Interviewer: How does a binder grip a greasy patch surrounded by negative charge? That is the problem at this site on the acyl carrier protein of Diaphorina citri.

The target sequence is: ADEAPPGKPTFNEVTQRVLKVVKAYDKVTADKLTTESHFINDLGLDSLDHVEVIMAMEDEFGFEIPDRDAEKLLHVKDVIRYIADREDVYE

The starting minibinder, of 92 residues, is: PPESPAERRERERQMLIGKVGRVRRFLESVFFPPDGSGELIAPALRREAARLMADFDDLRAALERREISVDEGQREFQAGIQRAKRLLARLQ

The two are predicted to dock like this:
Amino acid sequence: ADEAPPGKPTFNEVTQRVLKVVKAYDKVTADKLTTESHFINDLGLDSLDHVEVIMAMEDEFGFEIPDRDAEKLLHVKDVIRYIADREDVYE
Amino acid sequence: PPESPAERRERERQMLIGKVGRVRRFLESVFFPPDGSGELIAPALRREAARLMADFDDLRAALERREISVDEGQREFQAGIQRAKRLLARLQ
């Protein structure tokens, strides 16, 4: 089991929270969702949907993701890695 | 110490301001890209996009000046998102 310093999420917690946020987006079908999923190609999101998902991630984790970083977060795992790096969390 | 209710409302206001800005920049990138490629888009759609962008600018200003509550701002932002979705659907 992962252990984290007080006040810091574990990598698994980051993963589950990211999946929760993506799952909550009304266009996303939960049975198609994996950490490998591409937001556009696999989940059928358009470019505004992607922006909305990124904004939902900002709400969940409490920090802003600059446009230049956000445009590179095309798979669910990219978001997980980005957030884990920002939280100084490792697998 | 834990974040106070006032600190939470201020953080939520700042986050909402950021979101409005992001969608506004997104619309600009689609309808008014600096390279001029947006001139291929129907002028009526570009005018509607410009109006929506201006409404988002007004919303951001109202939030910054605390002329509206965060809750009211969130509702206006969501209405603006729906306008953006309808506009993008017509682009395709």
């Amino acid at each position: 089991a992962d252990e984290a310093p007080p006040g810091k999420p574990t990598f698994n917690e980051v993963t589950q929270r990211v999946l929760k946020v993506v799952k909550a987006y009304d266009k996303v079908t939960a049975d198609k969702l994996t950490t490998e999923s591409h937001f556009i190609n696999d989940l059928g999101l358009d470019s505004l949907d992607h922006v909305e998902v990124i904004m939902a991630m900002e709400d969940e984790f409490g920090f802003e993701i600059p446009d230049r970083d956000a445009e590179k977060l095309l798979h669910v795992k990219d978001v997980i890695r980005y957030i884990a790096d920002r939280e100084d969390v490792y697998e | 110490p834990p974040e106070s209710p006032a600190e939470r409302r201020e953080r939520e206001r700042q986050m909402l301001i950021g979101k409005v800005g992001r969608v506004r920049r997104f619309l600009e990138s689609v309808f008014f890209p600096p390279d001029g490629s947006g001139e291929l888009i129907a002028p009526a759609l570009r005018r509607e996009a410009a109006r929506l962008m201006a409404d988002f600018d007004d919303l951001r200003a109202a939030l910054e000046r605390r002329e509206i509550s965060v809750d009211e701002g969130q509702r206006e932002f969501q209405a603006g998102i729906q306008r953006a979705k309808r506009l993008l659907a017509r682009l395709q």

Designer: Every structure and outcome here reflects a computer prediction of the interface, not a laboratory measurement. The binder's first and third helices face the target's Leu48, Val51 and Met55, which lie among acidic residues.

Interviewer: Is a candidate with isoleucine in place of Lys19 and asparagine in place of Arg22, both on the binder's first helix, predicted to bind more tightly than the start?

Designer: Lys19 touches target Met55 and pairs with Asp59. Arg22 touches target Val51 and Met55, forms salt bridges with Glu58 and Asp67, and hydrogen-bonds to the Ile65 backbone. Predicted binding is far weaker, with no reliable placement of the binder. Lost charge pairing is a plausible cause, though neither edit can be singled out. The start remains the running best.

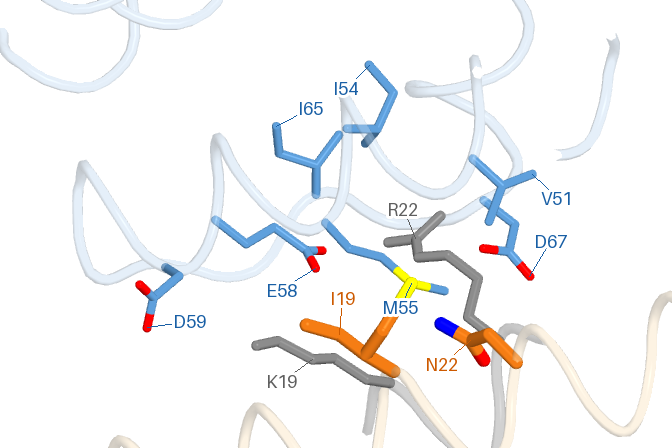
Isoleucine in place of Lys19 and asparagine in place of Arg22, with old side chains gray, new ones orange, and target residues including Met55, Glu58, Asp59 and Asp67 blue. These views use one predicted model apiece and draw its polar contacts as dashes; the description keeps to bonds found in a majority of the models.

Interviewer: How does lysine in place of Gln14 compare?

Designer: Gln14, on the first helix, only grazes target Glu64. The candidate is predicted to bind much as the running best does, and is not kept. Lysine finds no lasting partner, probably because it sits at the interface's edge.

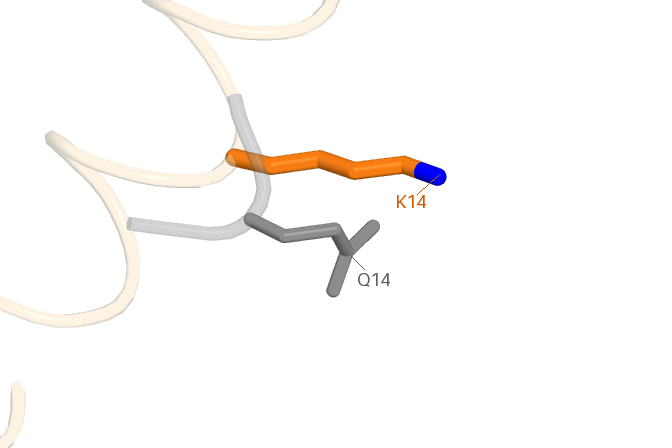
Lysine in place of Gln14, with no target residue close enough to draw.

Interviewer: Do arginine in place of Glu76 and tyrosine in place of Lys85 together raise the computed affinity?

Designer: Both sit on the third helix. Glu76 has no stable target contact, while Lys85 rests on target Leu48 and pairs with Glu52. Predicted affinity improves, and both edits enter the running best. Arg76 makes no lasting contact either, but Tyr85 hydrogen-bonds to target Tyr25, Asp49 and Glu52 and lies against Leu48, Asp49 and Glu52. That network may explain the gain, although the edits are not separated.

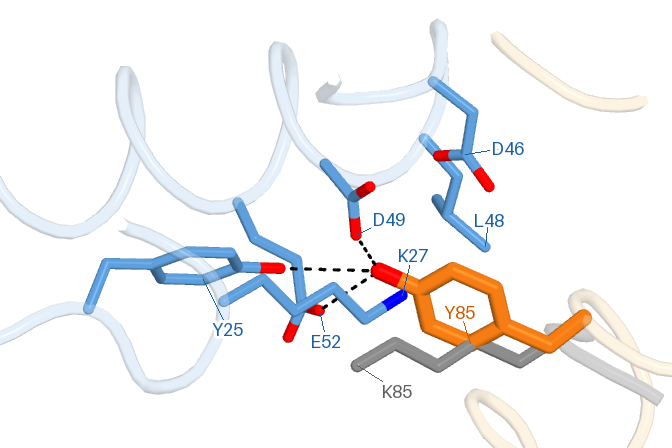
Tyrosine in place of Lys85, near target Tyr25, Leu48, Asp49 and Glu52.

Interviewer: Is arginine in place of Ile81 expected to tighten binding?

Designer: Ile81, on the third helix, brushes target Leu48 and Glu52. Modelled binding is far weaker, so isoleucine stays. Arginine gains a salt bridge with target Glu52, but binder Phe77 loses contact with target Met55. The new pair seems to come at the expense of neighbouring packing.

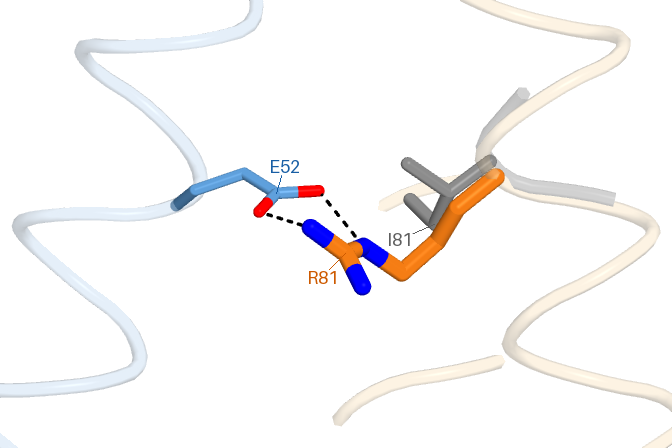
Arginine in place of Ile81, beside target Glu52.

Interviewer: How does the candidate with lysine in place of Arg22 fare?

Designer: Arg22 covers target Val51 and Met55 while engaging Glu58, Asp67 and the Ile65 backbone. The candidate is predicted to bind more tightly and becomes the running best. Lysine keeps all of those contacts except Met55. Its smaller charged tip may fit better, but the contacts alone do not explain the gain.

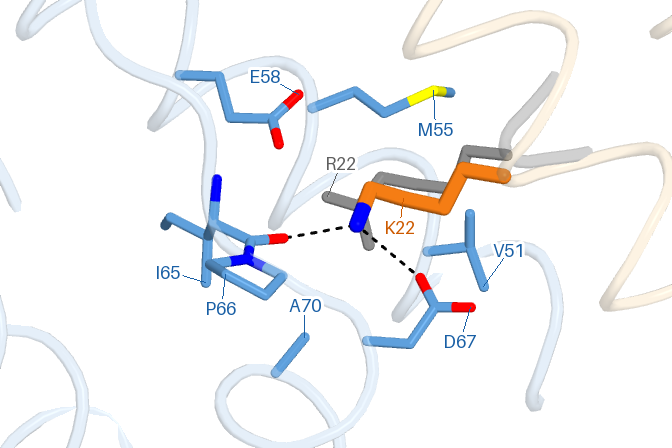
Lysine in place of Arg22, among target Val51, Met55, Glu58, Ile65 and Asp67.

Interviewer: Does valine in place of Tyr85 improve the predicted affinity?

Designer: Tyr85 lies on target Leu48 and hydrogen-bonds to Tyr25, Asp49 and Glu52. Computed affinity falls, and tyrosine is retained. Valine merely skims target Leu48, presumably because it is short and has no polar group to offer.

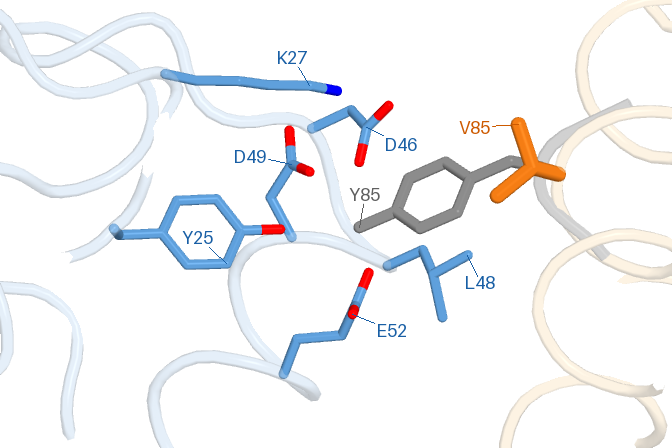
Valine in place of Tyr85, near target Tyr25, Leu48, Asp49 and Glu52.

Interviewer: Is modelled binding tighter with asparagine in place of Phe26 and tryptophan in place of Phe77?

Designer: Phe26, on the first helix, covers target Ser47, Leu48 and Val51, while Phe77, on the third, meets target Met55. Predicted binding is much weaker, and neither edit is kept. Asn26 hydrogen-bonds to target Ser47 and touches Val51, and Trp77 still meets Met55. Binder Val23 gains target Leu48, while binder Tyr85 stops packing against target Asp49. Losing one ring and enlarging another may unsettle the fit.

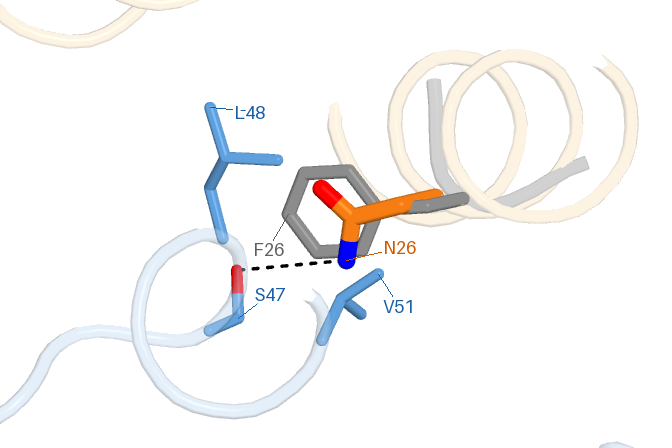
Asparagine in place of Phe26, beside target Ser47, Leu48 and Val51.

Interviewer: How does threonine in place of Lys19 compare with the running best?

Designer: Lys19 lies across target Met55 and pairs with Asp59. The candidate is expected to bind far more weakly and is dropped. Its placement is too uncertain to read contacts from. Threonine may be too short to reach the acidic residues, and branching close to the backbone suits helices poorly.

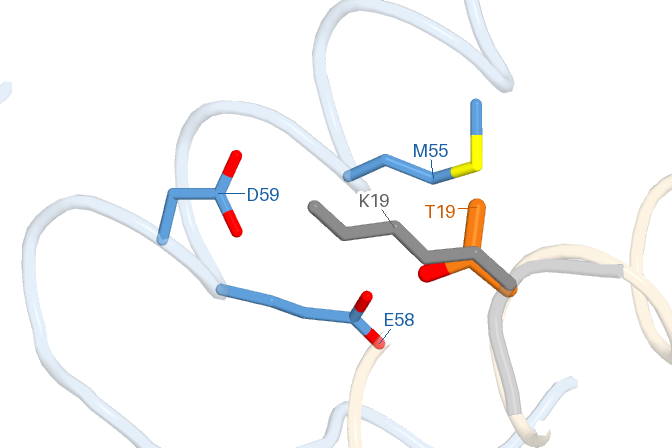
Threonine in place of Lys19, laid onto the earlier design's pose near target Met55, Glu58 and Asp59.

Interviewer: Does arginine in place of Tyr85 bring a gain in computed affinity?

Designer: Tyr85 engages target Tyr25, Leu48, Asp49 and Glu52. Predicted affinity is about the same, so tyrosine stays. Arginine keeps the target's Tyr25 and Leu48 as partners and forms salt bridges with Asp46, Asp49 and Glu52. It also approaches target Lys27, whose positive charge may offset the benefit.

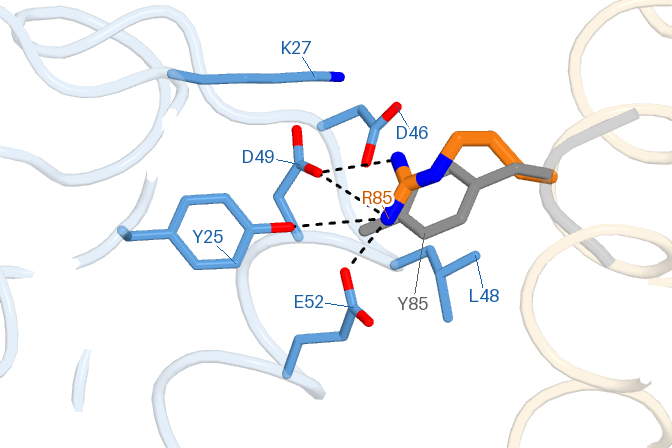
Arginine in place of Tyr85, among target Tyr25, Lys27, Asp46, Asp49 and Glu52.

Interviewer: Is tyrosine in place of Lys22 predicted to make binding tighter?

Designer: Lys22 touches target Val51 and links Glu58, Asp67 and the Ile65 backbone. Modelled binding is far weaker, and lysine remains. The ring packs against target Val51, Ile54, Met55 and Asp67, but the salt bridges and backbone hydrogen bond vanish. Extra packing apparently cannot replace a positive charge here.

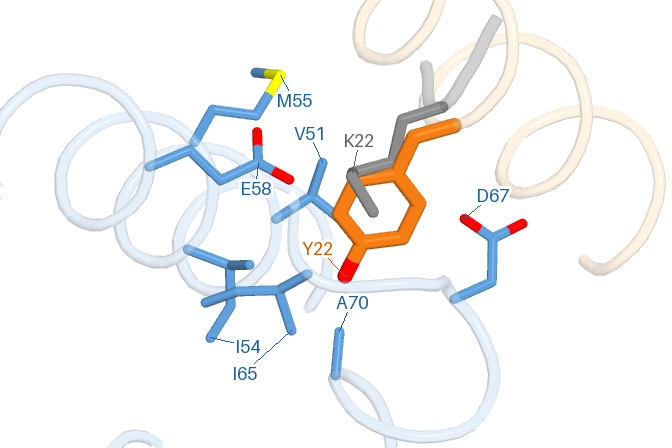
Tyrosine in place of Lys22, near target Val51, Ile54, Met55, Glu58 and Asp67.

Interviewer: How does asparagine in place of Phe26 fare alone?

Designer: Phe26 sits over target Ser47, Leu48 and Val51. This candidate is predicted to bind more weakly and is set aside. Asparagine hydrogen-bonds to target Ser47 and touches Val51, but leaves Leu48. Binder Val23 picks up that leucine, while binder Lys22 loses target Val51. Poorer hydrophobic cover is the likely cost. The paired edit fares worse still, suggesting that Trp77 adds harm there.

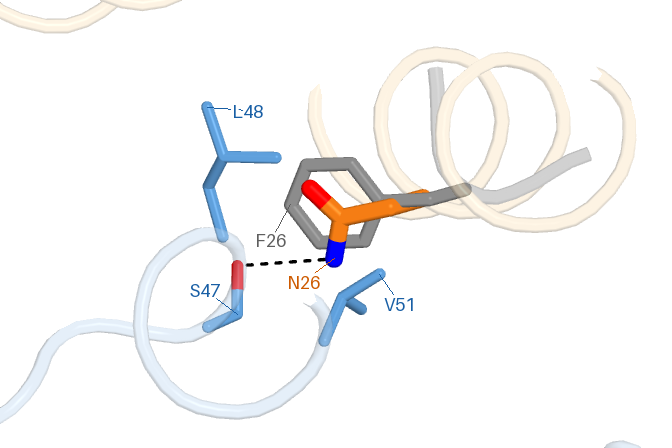
Asparagine in place of Phe26, with target Ser47, Leu48 and Val51.

Interviewer: Does methionine in place of Phe77 increase the expected affinity?

Designer: Phe77 leans on target Met55. Computed affinity is essentially unchanged, and phenylalanine stays. Methionine makes the same contact, so an aromatic ring appears unnecessary.

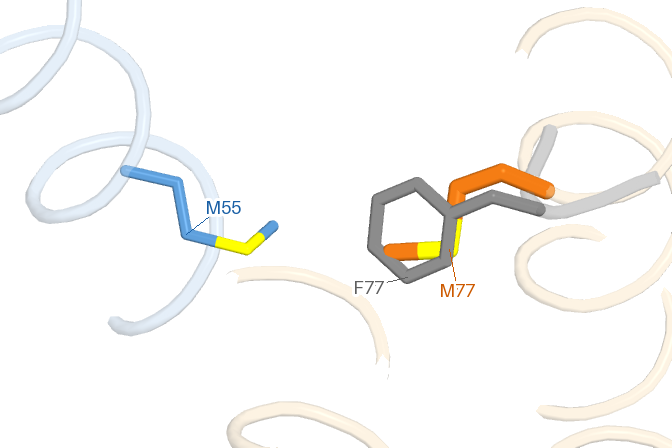
Methionine in place of Phe77, beside target Met55.

Interviewer: Is modelled binding tighter with isoleucine in place of Arg25?

Designer: Arg25, on the first helix, forms a salt bridge with target Asp67. Predicted binding is far weaker, so arginine is retained. Isoleucine hardly reaches that aspartate and cannot balance its charge, which suggests the bridge matters greatly.

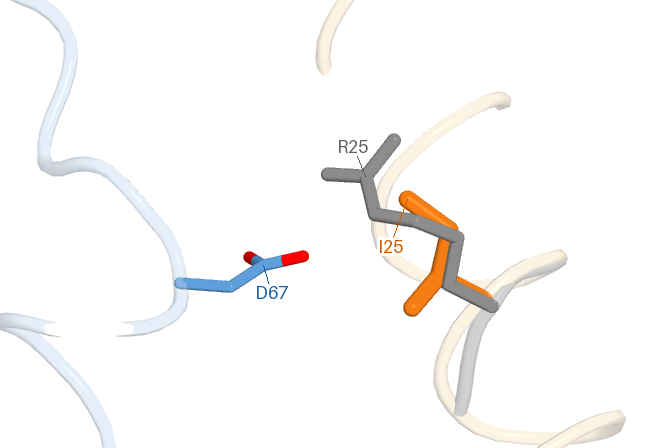
Isoleucine in place of Arg25, near target Asp67.

Interviewer: How does arginine in place of Gln14 compare?

Designer: Gln14 has just a glancing contact with target Glu64. The candidate is expected to bind about as the running best does, and is not adopted. Arginine's contact is equally faint, so added charge seems to do little this far out.

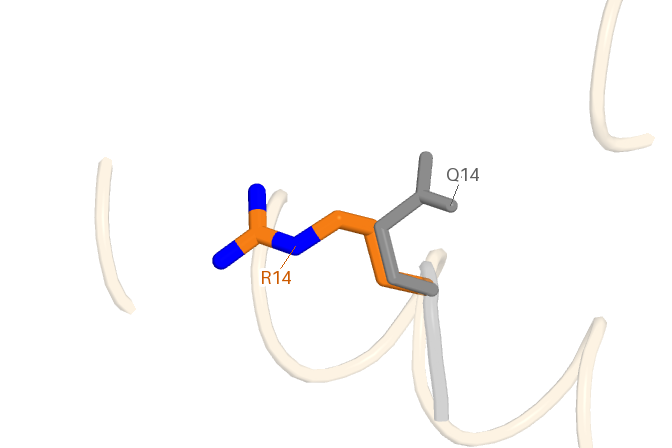
Arginine in place of Gln14, with no target residue near enough to show.

Interviewer: Does histidine in place of Lys19 raise the computed affinity?

Designer: Lys19 rests on target Met55 and bridges to Asp59. Predicted affinity improves, and histidine joins the running best. It still packs against target Met55, and now hydrogen-bonds to that residue's backbone and to Glu58. The Asp59 bridge therefore looks dispensable when well-placed hydrogen bonds replace it.

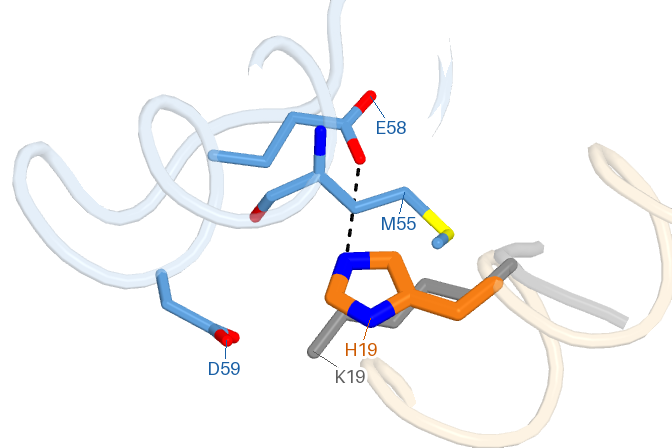
Histidine in place of Lys19, near target Met55, Glu58 and Asp59.

Interviewer: With His19 present, is arginine in place of Tyr85 expected to tighten binding?

Designer: Tyr85 still meets target Tyr25, Leu48, Asp49 and Glu52. Modelled binding is again essentially unchanged, and tyrosine stays. Arginine keeps those partners and adds target Asp46, but its salt bridges may again be offset by repulsion from target Lys27.

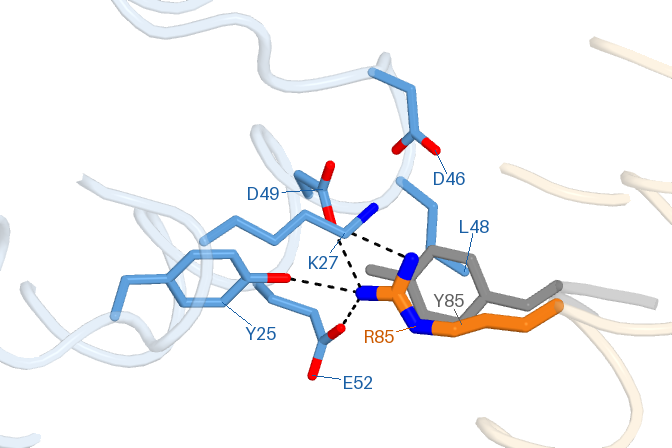
Arginine in place of Tyr85, with target Tyr25, Lys27, Asp46, Asp49 and Glu52.

Interviewer: How does the candidate with leucine in place of Ile81 fare?

Designer: Ile81 lightly touches target Leu48, Glu52 and Met55. Predicted binding is about level with the running best, so the edit is not kept. Leucine sits more snugly against target Leu48 and Glu52, but the two hydrophobic side chains seem to serve equally well.

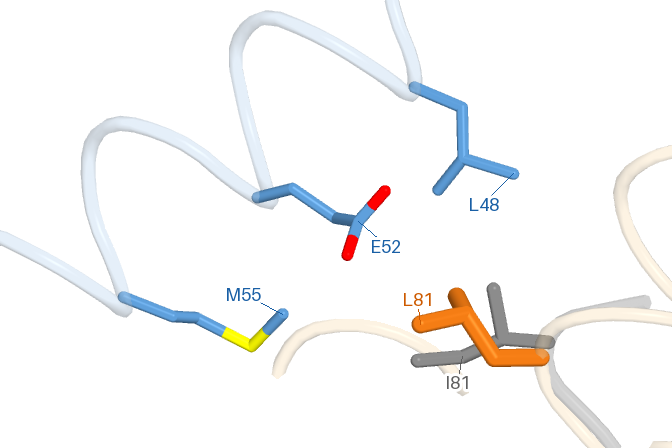
Leucine in place of Ile81, beside target Leu48, Glu52 and Met55.

Interviewer: Which design is best overall?

Designer: The one carrying histidine in place of Lys19, lysine in place of Arg22, arginine in place of Glu76 and tyrosine in place of Lys85. It is predicted to bind far better than the start, with a confidently modelled interface.

Its sequence is: PPESPAERRERERQMLIGHVGKVRRFLESVFFPPDGSGELIAPALRREAARLMADFDDLRAALERREISVDEGQRRFQAGIQRAYRLLARLQ

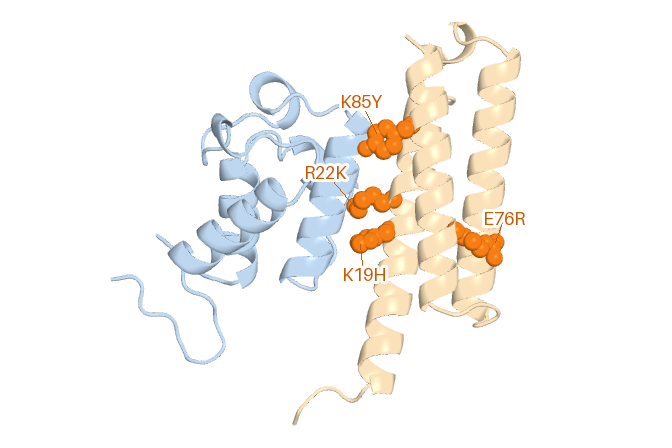
The whole final complex, with the target pale blue, the binder pale orange and side chains that differ from the start as orange spheres.

Interviewer: What does this target want from a binder?

Designer: On the first helix, the predictions favor positive charge at specific spots: lysine at 22, between target Glu58 and Asp67, and arginine at 25, facing Asp67. At binder position 19 they favor histidine, which combines packing on target Met55 with hydrogen bonds. On the third helix, position 85 suits tyrosine or arginine, long enough to cross target Leu48 and bond with Tyr25, Asp49 and Glu52.

Over the greasy patch they favor hydrophobic binder residues: phenylalanine at 26, phenylalanine or methionine at 77, and isoleucine or leucine at 81. Binder Met15, Val23 and Leu88 also pack against the target, though no edit tests them.

The predictions argue against short branched side chains at 19 or 85, losing the charge at 22 or 25, a small polar residue at 26, and probably tryptophan at 77. Nor does this acidic target reward positive charge everywhere: in the models it adds nothing at 14 and costs a great deal at 81.